# Shaping a minibinder for a xylose isomerase-like TIM barrel

Our target is a xylose isomerase-like TIM barrel domain-containing protein from the Terrabacteria group. The site consists mostly of loops, with a few strand residues, and mixes aromatic side chains with many acidic ones.

Target sequence: MIEYGRSIRWFNDYRDEIEFSSLNKFTFMQIWFMKGDLILDKVPYPKEEYVLNSNFPVIIHAVYDIDDYDKYNDELLRILKVLNHKEVIIHPVCESAPVNSKTIYTFADNIYKTNQLLKANNIKLYIENNSVIDKVNYKASDLKIVFDKNPEVELLLDIAHIDDYDHLQSILEVKFPKCIHIADKRFSEEHEHLPLGQGELDFELIFKKYLKGYEGKIIFEVVDEDEKIIKSKSIIEKIFEDK

Starting binder, 77 residues: MLFFYFIVADALFKLAESIEDPEKKKEFRKALKEFLIEMYRGGKIYKLTSEELEEAVDELLSEFGFSWSDIEKFLER

Every structure and binding outcome here is a prediction, with no experiment behind it.

The binder's first helix lays Phe3 and Phe6 against the target, while its second presents Tyr40 and Arg41. We compare each variant with the reference, meaning the best design so far.

## 1. Positions 1, 41 and 43

We modify the binder through Met1 to Tyr, Arg41 to Asp and Gly43 to Ser, and its predicted affinity falls. Position 41 keeps its backbone hydrogen bond to target His193, but its salt bridge with target Asp224 becomes a meeting of negative charges. Repulsion plausibly contributes, and we keep the starting design.

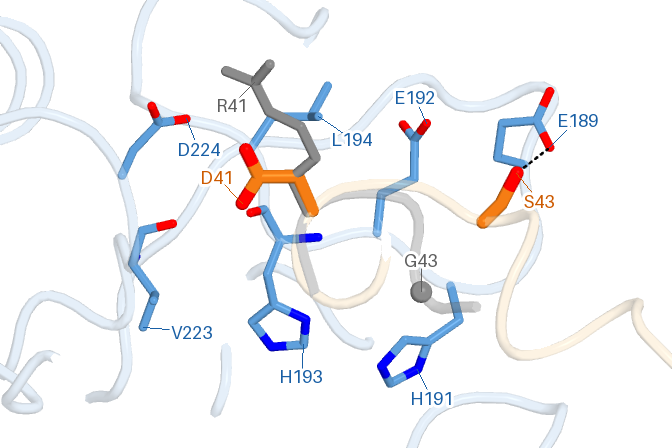
Arg41 to Asp and Gly43 to Ser near target His193 and Asp224, with old side chains gray, new ones orange and target residues blue. In every panel, a dashed line is a polar contact in that particular model; the text follows the consensus of the predictions, so the two can differ.

## 2. Positions 1, 3 and 37

With Met1 to Tyr, Phe3 to Arg and Ile37 to Leu, predicted affinity sinks far below the reference. Phe3 spreads across target Met34, Lys35, Val63, Asp65, Val93 and Glu95. Arginine reaches only Lys35, whose charge it shares, so it seems poorly suited here. We discard the set.

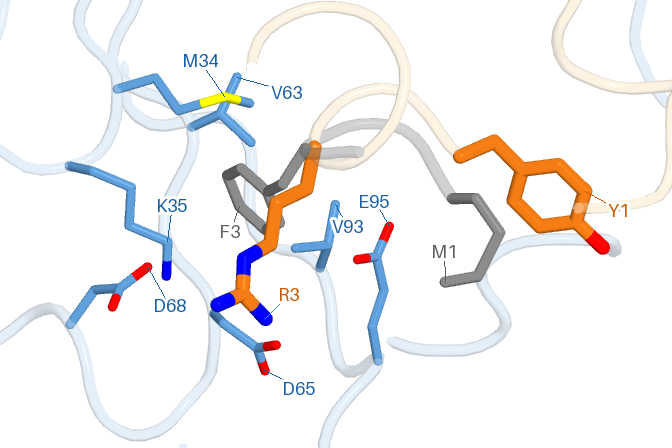
Phe3 to Arg and Met1 to Tyr, with target Lys35, Val63 and Glu95.

## 3. Positions 2, 17 and 40

For Leu2 to Ile, Glu17 to Tyr and Tyr40 to Leu, the predicted effect on binding is roughly neutral. Tyr40 touches target Trp32, His193 and Val223; leucine keeps Val223 and finds target Trp10. Glu17's salt bridge to target Lys42 disappears, as does Leu2's packing. These losses appear tolerable or compensated, and the reference stays.

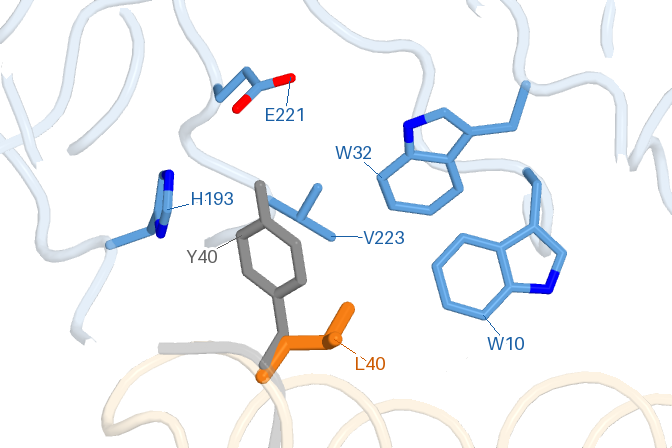
Tyr40 to Leu among target Trp10, Trp32 and Val223.

## 4. Positions 36, 37 and 41

The computed shift in binding for Leu36 to Phe, Ile37 to Met and Arg41 to Lys is essentially none. Along the second helix, position 36 loses target Phe11, methionine adds target Val223, and lysine preserves the salt bridge. The chemistry stays similar, and nothing is adopted.

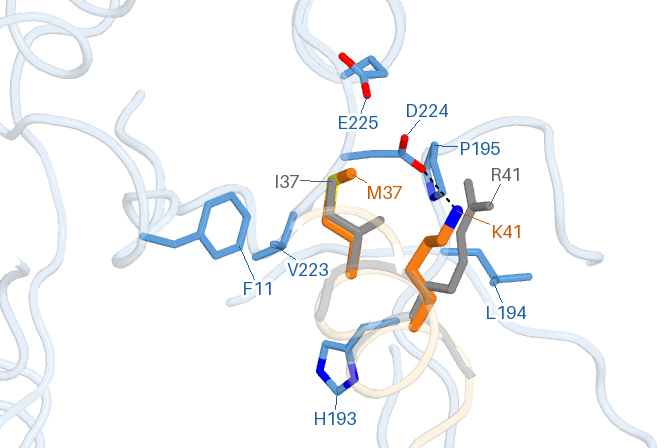
Arg41 to Lys and Ile37 to Met beside target Phe11, Val223 and Asp224.

## 5. Positions 6, 33 and 40

Together, Phe6 to Met, Lys33 to Pro and Tyr40 to Ile are predicted to underperform the reference. Met6 retains the ring's partners, and Ile40 touches what leucine did. Proline loses a hydrogen bond to target Asn12 and may distort the second helix, though we cannot isolate its effect. We drop all three.

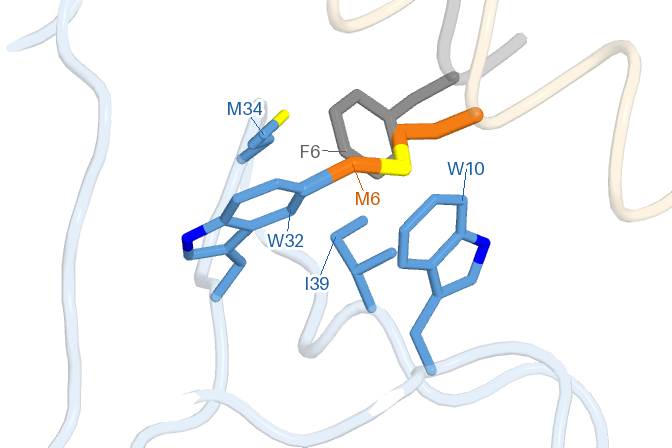
Phe6 to Met against target Trp10, Trp32, Met34 and Ile39.

## 6. Positions 3, 9 and 17

We alter the binder through Phe3 to Leu, Ala9 to Met and Glu17 to Leu, and its modelled affinity falls steeply. Leu3 keeps the ring's partners except target Val93, Met9 still meets target Trp10, and position 17 loses its salt bridge. These contacts do not explain so large a drop. The reference stands.

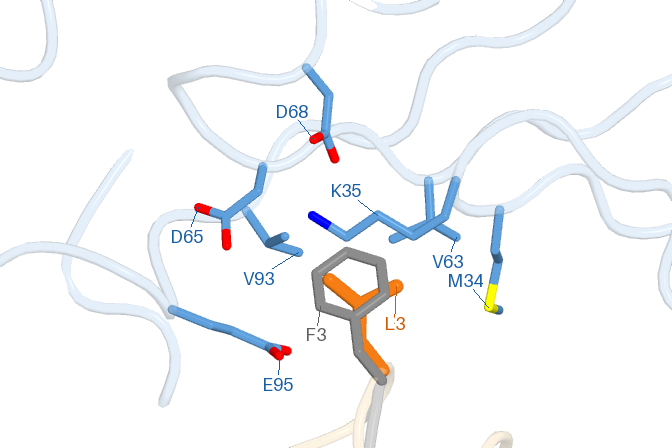
Phe3 to Leu, with target Met34, Val63 and Val93.

## 7. Positions 13, 36 and 37

With Phe13 to Leu, Leu36 to Ile and Ile37 to Val, expected affinity stays about level with the reference, which we retain. The shorter Val37 no longer reaches target Phe11, but Leu13 and Ile36 both touch target Trp10 and Phe11. This aromatic patch seems to accept various hydrophobic shapes.

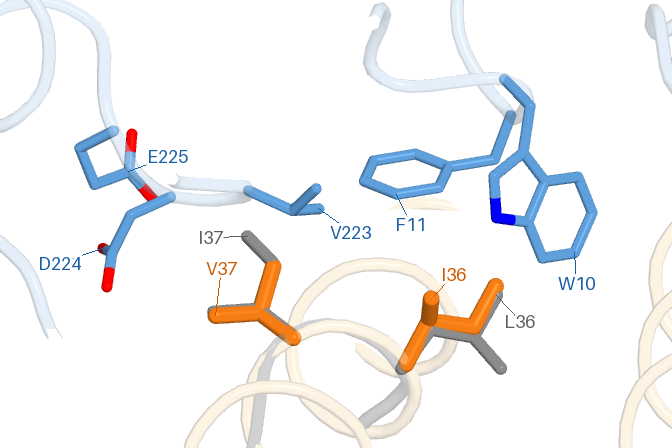
Ile37 to Val and Leu36 to Ile near target Trp10, Phe11 and Asp224.

## 8. Positions 1, 3 and 17

For Met1 to Tyr, Phe3 to Ser and Glu17 to Arg, the predicted effect on binding is unfavorable. Serine hydrogen-bonds to target Glu95, and Arg17 pairs with target Asp41. These polar contacts probably cannot replace the broad surface that Phe3 covers, and we leave the changes behind.

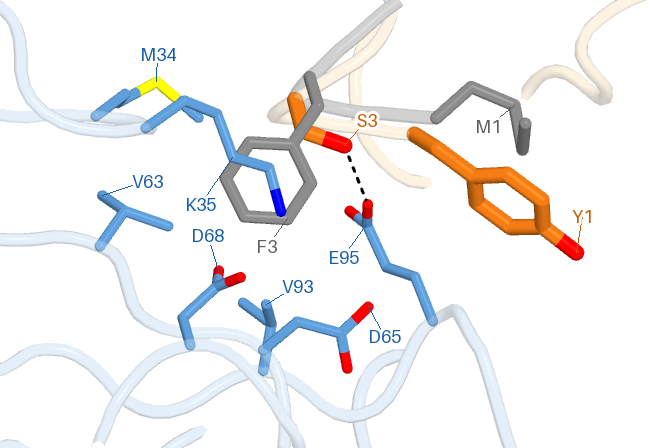
Phe3 to Ser and Met1 to Tyr beside target Met34, Val63 and Glu95.

## 9. Positions 9, 40 and 47

Computed binding for Ala9 to Ile, Tyr40 to Arg and Lys47 to Ser shows a decrease. Arg40 gains a salt bridge to target Glu221 but leaves target Trp32. In the binder's loop, Ser47 gives up lysine's pairing with target Glu189. Either loss might outweigh the gain, and the reference holds.

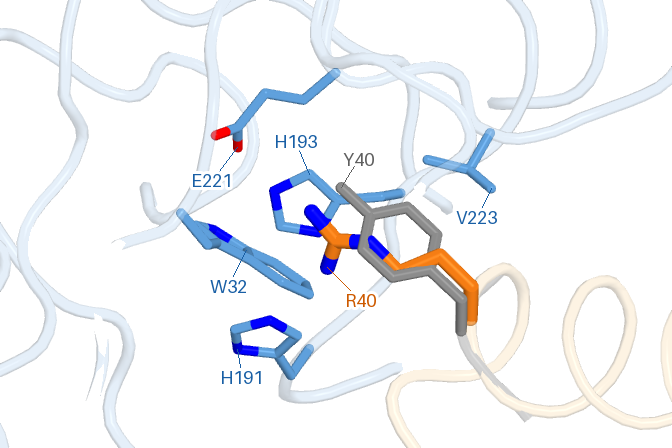
Tyr40 to Arg, with target Trp32, His193 and Glu221.

## 10. Positions 41, 42 and 46

Together, Arg41 to Lys, Gly42 to Tyr and Tyr46 to Trp are predicted to outperform the reference. At the second helix's end, glycine hardly reaches the target, whereas tyrosine rests on target Leu194. Trp46 keeps target His191 and adds target Ile133, while Lys41 maintains the salt bridge. Added packing may explain the gain, and all three enter the new reference.

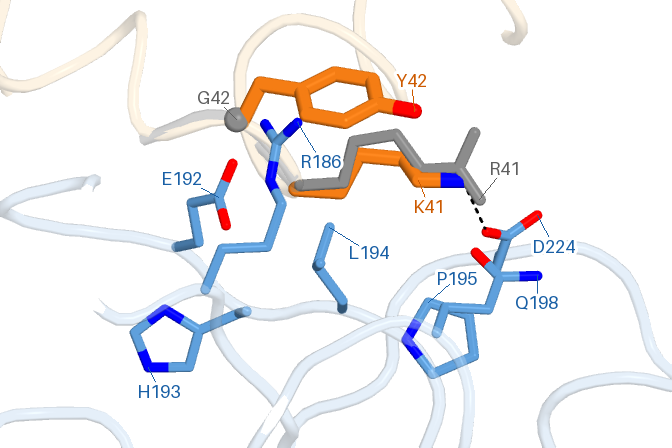
Arg41 to Lys and Gly42 to Tyr near target His193, Leu194 and Asp224.

## 11. Positions 6, 33 and 46

We modify this reference through Phe6 to Trp, Lys33 to Leu and Trp46 to Phe, and its predicted affinity falls. Trp6 loses target Trp32, and nearby Phe3 slips from target Val63 and Asp65, suggesting that the larger ring fits poorly. Leu33 also forfeits the hydrogen bond to target Asn12. We keep none of these.

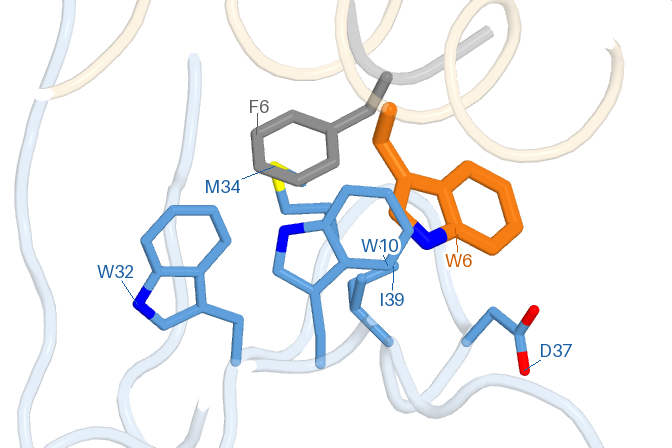
Phe6 to Trp among target Trp10, Trp32 and Met34.

## 12. Positions 5, 37 and 45

With Tyr5 to Phe, Ile37 to Met and Ile45 to Met, predicted affinity rises above the reference. Positions 5 and 37 keep their partners. In the loop, Ile45 has no lasting contact, but the longer, flexible methionine reaches target Trp32, a possible source of the gain. We carry all three forward.

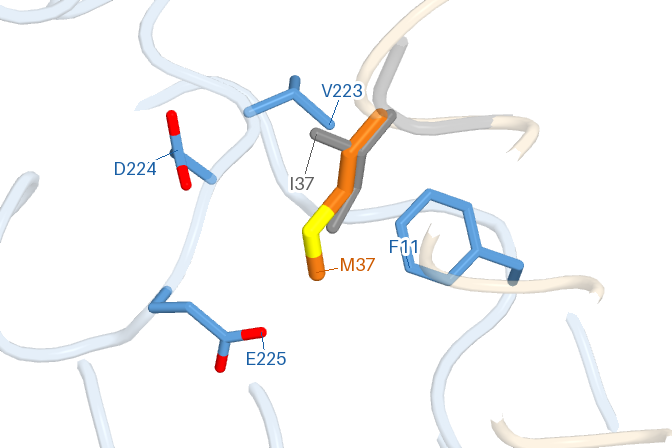
Ile37 to Met against target Phe11, Val223 and Asp224.

## 13. Positions 3, 36 and 43

For Phe3 to Arg, Leu36 to Pro and Gly43 to Leu, the predicted effect on binding is strongly unfavorable. The binder cannot be placed reliably, so its new contacts are unknown. Removing the Phe3 ring and putting proline inside a helix are both plausible causes. We reject the variant.

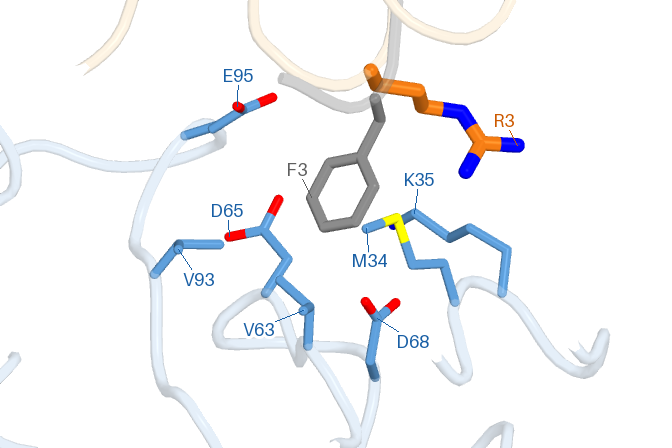
Phe3 to Arg, laid onto the reference's pose, near target Lys35, Val63 and Glu95.

## 14. Positions 3, 40 and 41

Computed binding for Phe3 to Ile, Tyr40 to Asp and Lys41 to Phe shows a large decrease. Ile3 loses target Met34. Asp40 trades tyrosine's packing for a hydrogen bond to target Trp10, bringing negative charge toward an acidic region. Phe41 loses both the backbone bond and the salt bridge. Any of these could contribute, and none is kept.

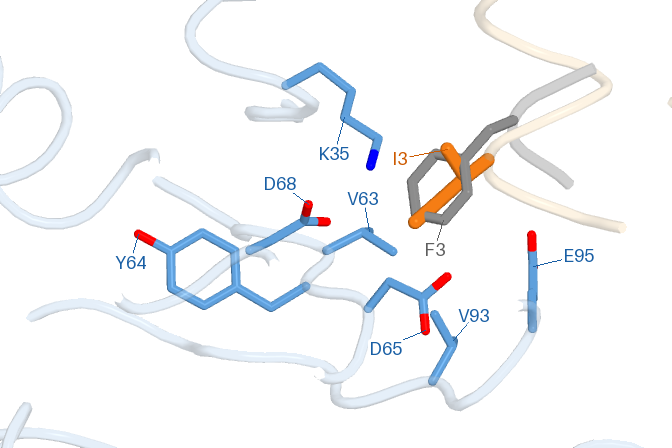
Phe3 to Ile, with target Lys35, Val63 and Val93.

## 15. Positions 5, 13 and 41

Together, Phe5 to Tyr, Phe13 to Leu and Lys41 to Ala are predicted to roughly match the reference, which stays. Alanine cannot pair with target Asp224, yet its backbone still bonds to target His193. The salt bridge thus looks dispensable here, supporting repulsion as the earlier trouble with aspartate.

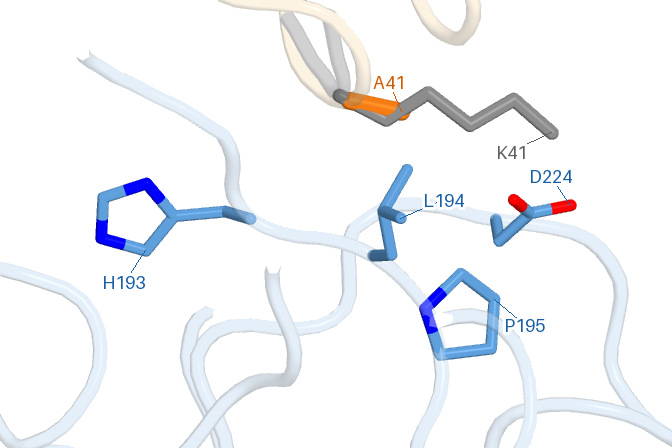
Lys41 to Ala beside target His193, Leu194 and Asp224.

## 16. Positions 1, 26 and 69

We alter the binder through Met1 to Gly, Lys26 to Arg and Ser69 to Gly, and its expected affinity holds about steady. Position 1 loses a backbone hydrogen bond to target Glu95, apparently at little cost. The other two make no persistent target contact before or after. The reference is unchanged.

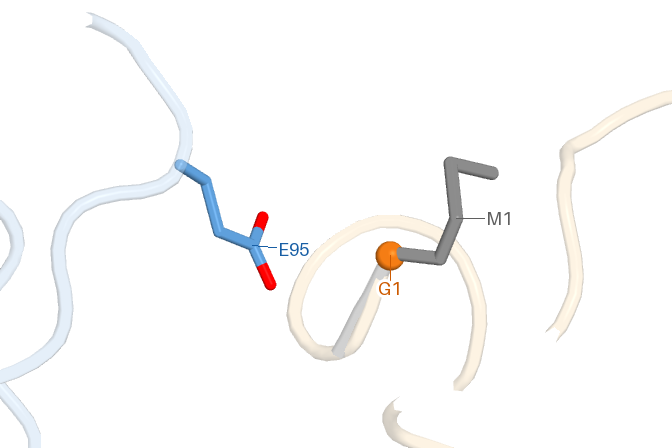
Met1 to Gly next to target Glu95.

## 17. Positions 36, 40 and 41

With Leu36 to Trp, Tyr40 to Asn and Lys41 to His, predicted affinity sinks far below the reference. His41 makes new hydrogen bonds, but the small, polar Asn40 loses target Trp32 and His193, and Phe3 sheds part of its footprint. Lost packing probably dominates, and we set the variant aside.

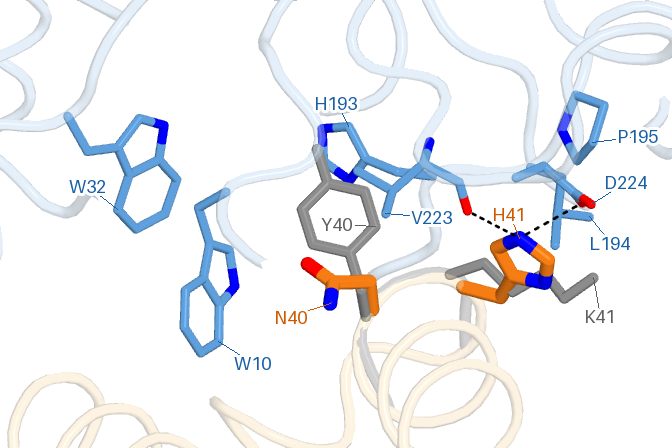
Lys41 to His and Tyr40 to Asn among target Trp32, His193, Val223 and Asp224.

## 18. Positions 13, 29 and 46

For Phe13 to Ile, Arg29 to Lys and Trp46 to Leu, the predicted effect on binding is favorable. Ile13 still touches target Phe11, Lys29 remains near the like-charged target Lys42, and Leu46 keeps target Ile133 and His191. The contacts do not explain the gain, but this becomes the reference.

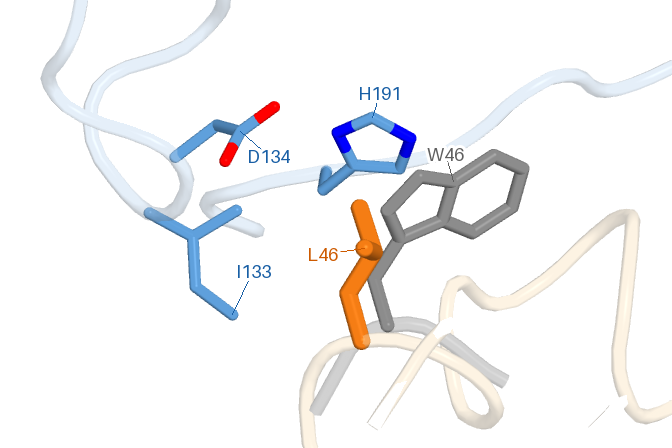
Trp46 to Leu beside target Ile133 and His191.

## What this target wants

Variant 18 is the best overall, with a confidently modelled interface and predicted binding far better than the start. It carries Tyr5 to Phe, Phe13 to Ile, Arg29 to Lys, Ile37 to Met, Arg41 to Lys, Gly42 to Tyr, Ile45 to Met and Tyr46 to Leu.

Final binder: MLFFFFIVADALIKLAESIEDPEKKKEFKKALKEFLMEMYKYGKMLKLTSEELEEAVDELLSEFGFSWSDIEKFLER

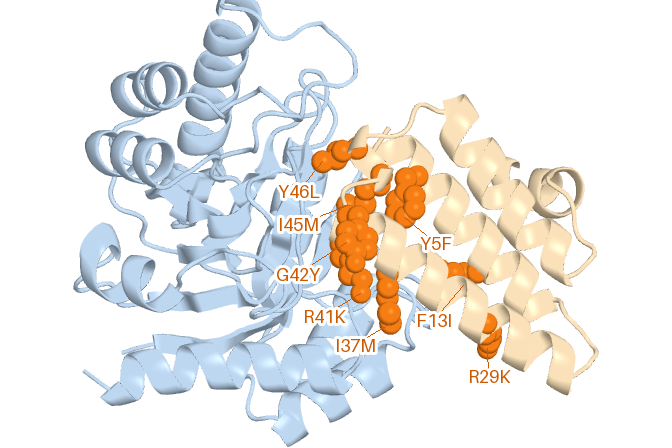
The final complex, with the target pale blue, the binder pale orange and side chains that differ from the start as orange spheres.

Because the changes come in groups, lessons about single positions are inferences. On the binder's first helix, the predictions favor phenylalanine at 3, covering target Met34, Val63 and Val93, and at 6, against target Trp10 and Trp32. Every variant replacing either fares worse.

They also favor hydrophobic side chains at binder positions 13, 36 and 37, around target Phe11, and tyrosine at 40, where leucine appears tolerable. Position 41 offers its backbone to target His193 and accepts lysine, arginine or alanine. Tyr42, Met45 and Leu46 each arrive in an improved variant, suggesting that hydrophobic surface helps in this stretch.

The predictions disfavor aspartate facing target Asp224, charged or small polar residues at binder positions 3 and 40, and proline within the second helix.